Mutating a nanobody against an ankyrin repeat protein

The starting design is a 114-residue nanobody that sets all three of its CDR loops against helices and loops of its target, an ankyrin repeat domain-containing protein from Gammaproteobacteria. None of these binders has been made or assayed; all structures and binding effects are computed.

Target sequence: MFFSDFNSTWLLLNKGADINAVNNNNMNALYTADTSKARMLIKSGININNKSKLGHTALYYAHLLNDRNMMSVLMDAGIEISHKEQKRYKRYAA

Starting design: QVQLQESGGGLVQAGGSLRLSCAASGSDFSIYPYGWYRQAPGKQREFVAISVFDRIKYAGSVKGRFTISRDNAKNTVYLQMNSLEPEDTAVYYCNVDIDYDPYWGQGTQVTVSA

Predicted complex (target, then binder):
């Protein structure tokens, strides 16, 4: 289930919508959220480390779109960072 | 192993249109991130467009003139190029990313004459 704004997300959760519902590609709402919706979903306990049918978290897709704000949101929330991702980002190389 | 085959390139006058096609092999076509890049003589390969599920991004130089699309039934990615300019002359490459590893087609030449 995909959410479009803060009020719609809150309303659907109050009506018993499963926050971790996935589509046919095994992707939850985090995969298409903007940064504000992503923060809300994370605070509401969405599985941040959900893996798509191809084995990727939302971080991979944010990278492909060059969405640096979303990458920051996900990394600050503690999303899994693979060895390939660590080398690419060089955040703590020293 | 994924295979990409581009077609639709050619010679066109400025202001004209072309549609490039990229036939892709493999399962789960709809989830794979497909893109278009181009390389003009003596220049580095540059980003043109990418499609990631229903999300689309264009390079600023082509926005409003080029459209990327998919046909999931045909496992085919398209690049519709309108209002072509001589500066669009390049070899155009279809691309798919698999786990941070890009795979490329052979390229198709687009030549835009003044």
């Amino acid at each position: 289930m995909f959410f479009s704004d803060f009020n719609s997300t809150w309303l659907l959760l109050n009506k018993g919508a499963d926050i971790n519902a996935v589509n046919n590609n095994n992707m939850n709402a985090l995969y298409t959220a903007d940064t504000s919706k992503a923060r809300m979903l994370i605070k509401s306990g969405i599985n941040i480390n959900n893996k798509s049918k191809l084995g990727h978290t939302a971080l991979y897709y944010a990278h492909l779109l060059n969405d640096r704000n979303m990458m920051s949101v996900l990394m600050d929330a503690g999303i899994e960072i693979s060895h390939k991702e660590q080398k690419r980002y060089k955040r703590y190389a020293a | 192993q994924v295979q990409l085959q581009e077609s639709g390139g050619g010679l066109v006058q400025a202001g004209g249109s072309l549609r490039l096609s990229c036939a892709a092999s493999g399962s789960d076509f709809s989830i794979y991130p497909y893109g278009w890049y181009r390389q003009a003589p003596g220049k580095q390969r540059e980003f043109v467009a990418i499609s990631v599920f229903d999300r689309i991004k264009y390079a600023g130089s082509v926005k409003g003139r080029f459209t990327i699309s998919r046909d999931n039934a045909k496992n085919t990615v398209y690049l519709q190029m309108n209002s072509l300019e001589p500066e669009d002359t390049a070899v155009y490459y279809c691309n798919v990313d698999i786990d941070y590893d890009p795979y490329w087609g052979q390229g198709t030449q687009v030549t835009v004459s003044a």

Numbering is sequential along each chain, without an antibody scheme. In CDR1, binder D28 forms a salt bridge with target K53, while binder I31 and Y32 rest on target L54. In CDR2, binder I50, V52 and F53 cover a hydrophobic patch made of target M27, Y61, L64 and L65. In CDR3, binder D97, D99, Y100 and D101 gather around target Y60 and K84. Each mutant is built on the running best, initially this design.

Applied to this binder, D99S in CDR3 is predicted to be detrimental to binding. The aspartate lies against target H56, makes backbone hydrogen bonds to target Y60 and K84, and pairs with the charge of K84. Serine keeps the Y60 bond and adds one to H56, but gives up both links to K84, which may explain the loss.

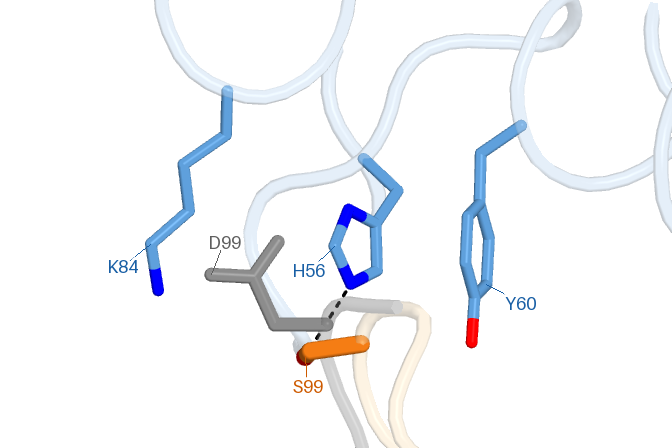
D99S, with the old side chain gray, the new one orange, and target H56, Y60 and K84 blue. In every panel, a dashed line is a polar contact in that particular model; some don't hold up in repeat predictions, and the text doesn't count them.

Benchmarked against the running best, the mutant with D28S, I50T and D99S ranks lower for predicted binding. Its placement is uncertain, so we can only infer a cause: it removes the charges facing target K53 and K84 and puts a more polar residue beside target L64.

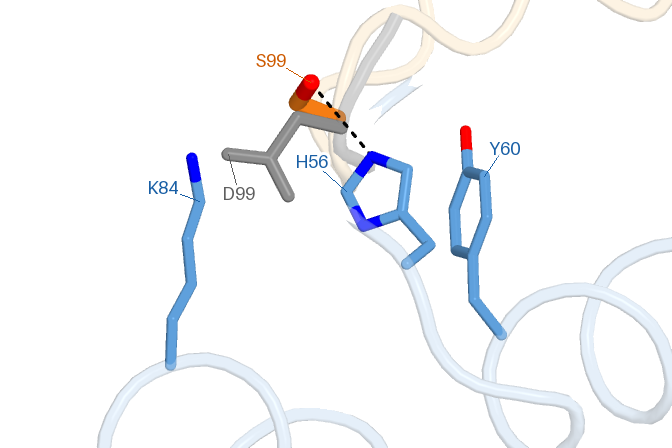
D99S in this mutant, with target H56, Y60 and K84.

D54E in CDR2 likely leaves complex formation about unchanged in the model. Aspartate only grazes target T32, whereas the longer glutamate lies against target F3 and T32 and hydrogen-bonds to target N7. Extra contacts need not bring a gain, and the mutation is not kept.

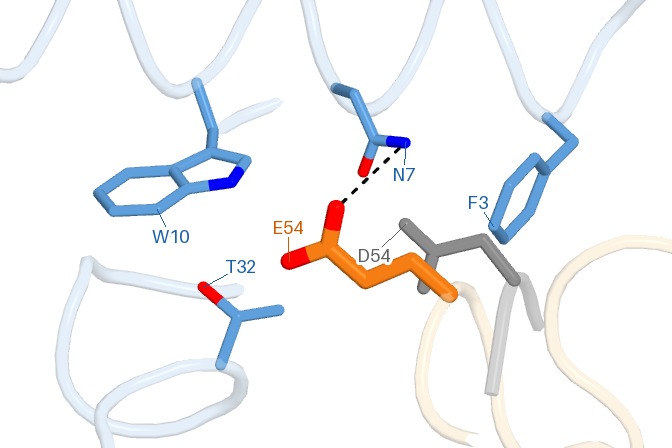
D54E with target F3, N7, W10 and T32.

Applied together, I31W, V52L and D97K are predicted to harm binding. No reliable pose emerges. Binder I31 and V52 originally fit against target residues including L54 and Y61, respectively, and larger side chains may crowd those sites. Lysine also replaces an aspartate that hydrogen-bonds to target Y60. We cannot separate these effects.

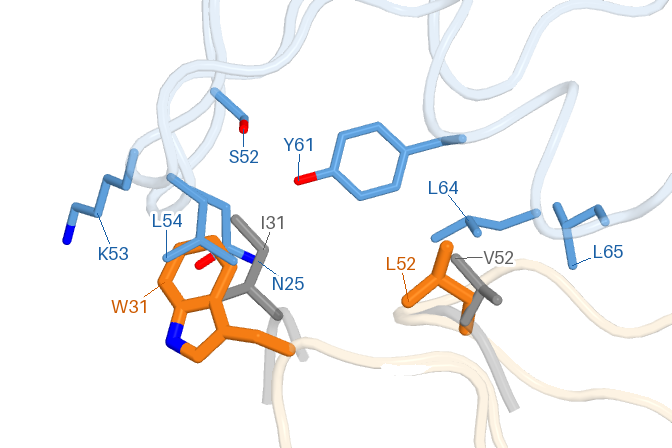
I31W and V52L with target N25, K53, L54, Y61, L64 and L65.

Compared with the running best, the S30A mutant ranks about equally for predicted binding. This CDR1 serine merely brushes target N25, and alanine makes no lasting contact, so the hydroxyl seems to contribute little. Serine stays.

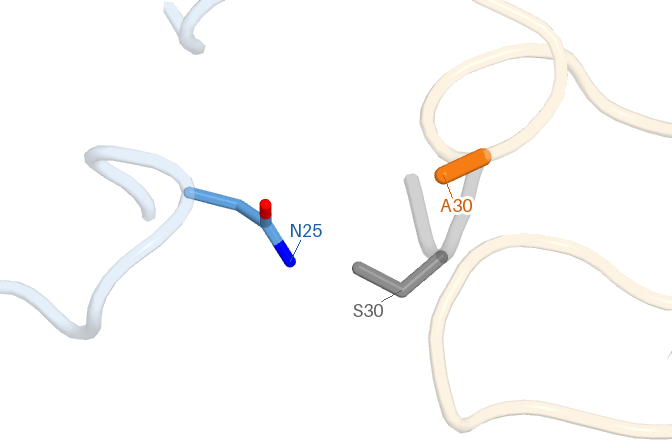
S30A beside target N25.

D99Y is expected to strongly disfavor complex formation. The mutant cannot be placed with confidence. Plausibly, a bulky neutral ring fits poorly between target H56, Y60 and K84, and it cannot replace aspartate's salt bridge.

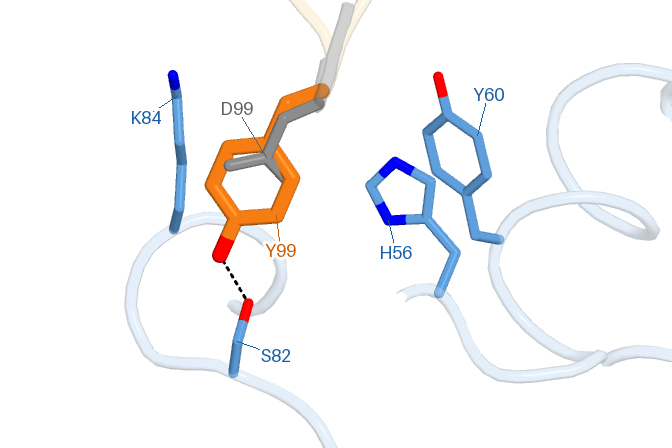
D99Y with target H56, Y60, S82 and K84.

In this binder, the combination of D28Y, I50D and D99S is predicted to be highly detrimental to binding. Again the pose is unsettled. The same positions fare less badly with D28S, I50T and D99S, so the added cost may come from putting a charge against hydrophobic target L64, a large ring by target K53, or both.

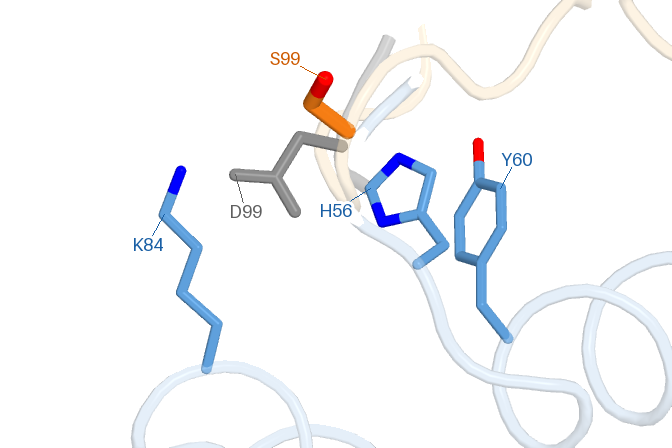
The D99S mutation of this combination, with target H56, Y60 and K84.

Set against the running best, the Y100P mutant ranks far lower for predicted binding. The tyrosine nestles among target Y60, H63, K84, E85 and R88 and hydrogen-bonds to E85. The mutant has no dependable pose; proline probably leaves that space unfilled and constrains the CDR3 backbone.

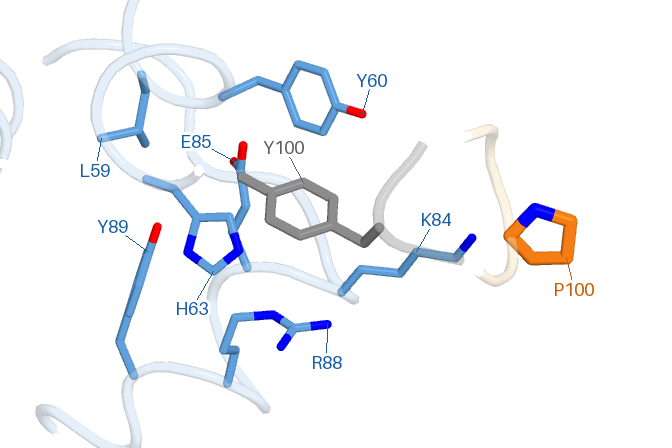
Y100P laid onto the earlier design's pose, with target Y60, H63, K84, E85 and R88.

Together, D28R, I31L and I98L likely leave modelled complex formation much the same. Arginine forfeits the salt bridge to target K53, binder L31 trades target M27 for K53, and binder position 98 still only skims target Y60. Binder R55 gains a hydrogen bond to the backbone of target Y31. These changes may be minor or may cancel, and none is kept.

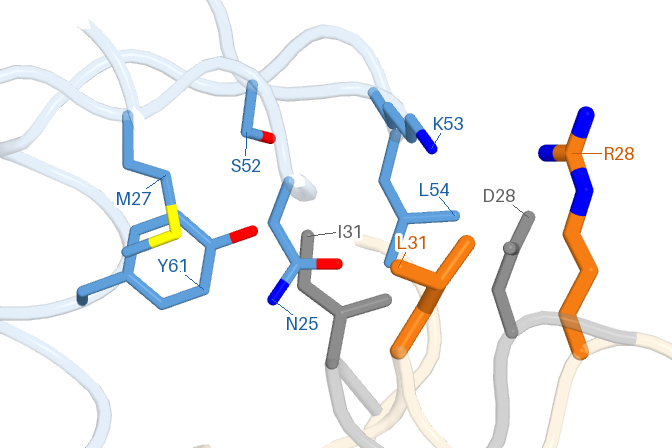
I31L and D28R with target N25, M27, K53 and L54.

Introduced together, R55M, D97F and Y100N are predicted to impair binding. The pose shifts, and binder position 55 moves from target L65 to target M27, Y31 and T32. Phenylalanine still touches target L64 but loses the hydrogen bonds to target Y60. Asparagine makes hydrogen bonds to target H56 and R88 but lacks tyrosine's broad packing. The CDR3 losses are a plausible cause, though no mutation is isolated.

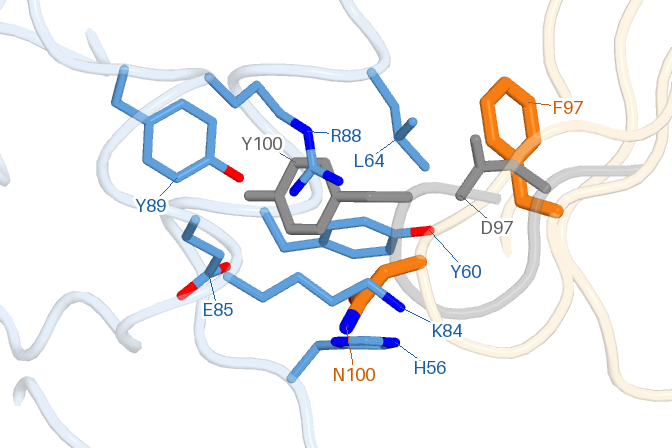
Y100N and D97F with target H56, Y60, L64, K84 and R88.

Benchmarked against the running best, the K57S mutant ranks lower for computed binding. Both lysine and serine hydrogen-bond to the backbone of target L65. Binder D28 separates from target K53 elsewhere, but the local contacts do not explain the result.

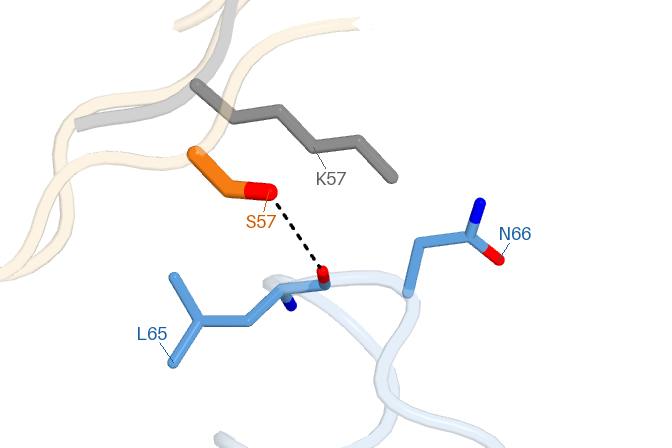
K57S with target L65 and N66.

F53P in CDR2 is expected to favor complex formation. Phenylalanine touches target M27 and Y61, while proline keeps only M27. Binder D54 gains a hydrogen bond to target N23, and binder D28 loses its salt bridge to target K53. Proline may hold the loop in a suitable shape, since the contacts alone offer no clear reason. This mutant becomes the running best.

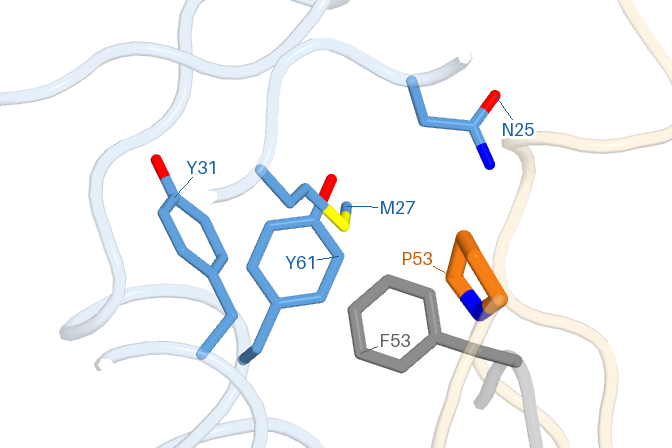
F53P with target N25, M27, Y31 and Y61.

Applied to this new background, Y100D is predicted to be severely detrimental to binding. No trustworthy pose is found. A short carboxylate presumably cannot reproduce the ring's packing against target Y60 and its neighbors, and target E85 may repel it.

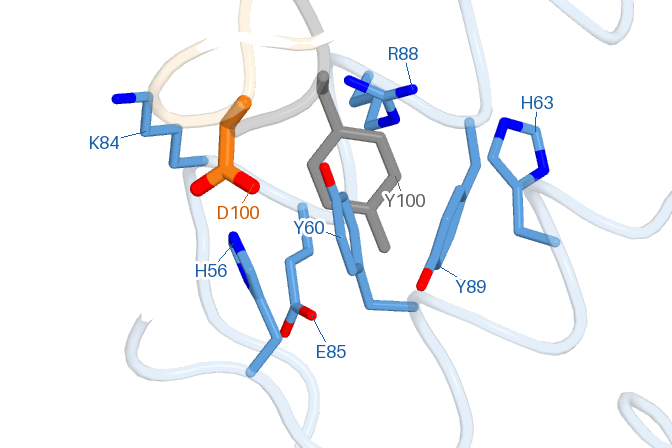
Y100D with target Y60, H63, K84, E85 and R88.

Relative to the running best, the mutant with D54G, K57R and Y100L ranks higher for predicted binding. Glycine gives up the bond to target N23 and most contact with target T32. Arginine hydrogen-bonds to the backbone of target N66 as well as L65. Leucine loses target H63 and the hydrogen bond to E85, yet still lies against target Y60, K84, E85 and R88. Elsewhere, binder P53 reaches target Y61 and binder R55 gains a salt bridge with target D67, while binder D99 loses its own with target K84. No single mutation can take the credit, and all three are carried forward.

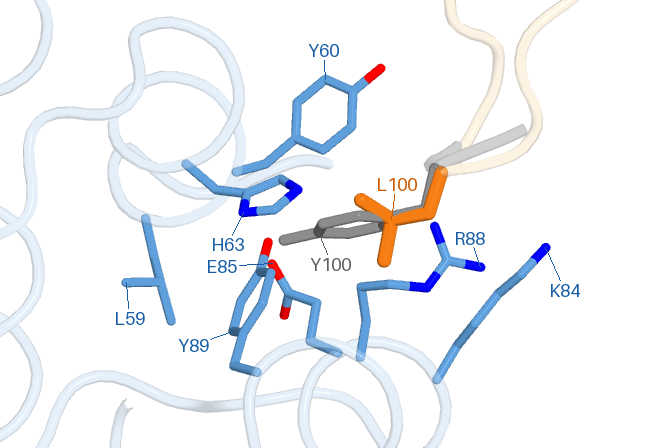
Y100L with target Y60, H63, K84, E85 and R88.

Y32R in CDR1 likely favors complex formation, according to the prediction. Both side chains rest on target L54, so the local contact explains little. The benefit may be indirect: binder D28 now meets L54 too, and binder D99 exchanges packing on target H56 for a hydrogen bond and gains a backbone bond to target Y60. The mutation is kept.

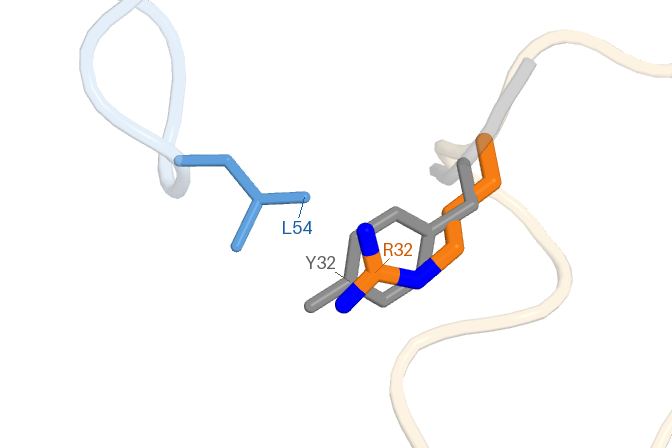
Y32R beside target L54.

Applied to the running best, I98V is predicted to be roughly neutral for binding. Isoleucine and valine both make only glancing contact with target Y60, which probably explains why trimming a carbon matters little. Isoleucine stays.

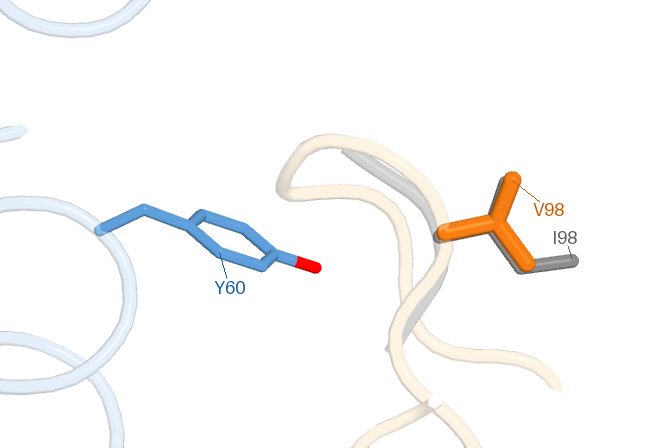
I98V beside target Y60.

The best design overall carries Y32R, F53P, D54G, K57R and Y100L. It ranks far above the start for predicted binding, and its interface is modelled with confidence.

Final design: QVQLQESGGGLVQAGGSLRLSCAASGSDFSIRPYGWYRQAPGKQREFVAISVPGRIRYAGSVKGRFTISRDNAKNTVYLQMNSLEPEDTAVYYCNVDIDLDPYWGQGTQVTVSA

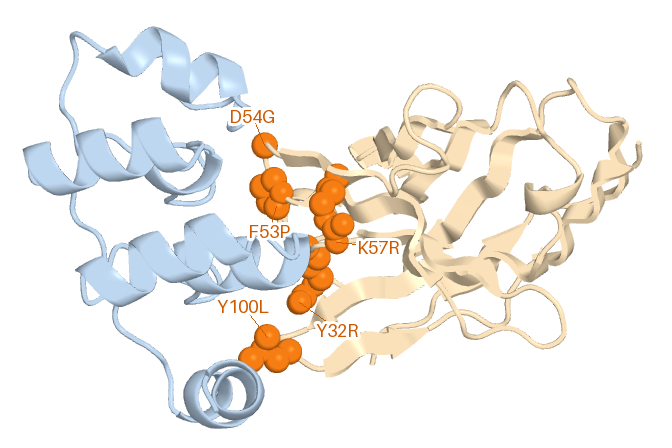
The final complex, with the target pale blue, the binder pale orange, and side chains that differ from the start as orange spheres.

For this target, the predictions favor a CDR3 anchored on target Y60 and K84, with aspartates at binder positions 97, 99 and 101 and a sizeable hydrophobic side chain, leucine or tyrosine, at 100. They favor covering target M27, Y61, L64 and L65 with nonpolar binder residues, here P33, I50, V52 and P53. At the edge of that patch, binder R55 pairs with target D67 and a long basic residue at 57 reaches the target backbone. Near target L54, binder I31 supplies packing, and arginine is preferred to tyrosine at binder position 32. The roles of binder P33 and D101 rest on contacts alone, since neither is mutated.

The predictions argue against proline or aspartate at binder position 100, serine or tyrosine at 99, and serine at 57. Polar residues at 50 and replacements for D97 also look unfavorable, though they appear only alongside other mutations. Conservative changes at binder positions 30, 54 and 98 make little difference, and the starting salt bridge to target K53 appears dispensable.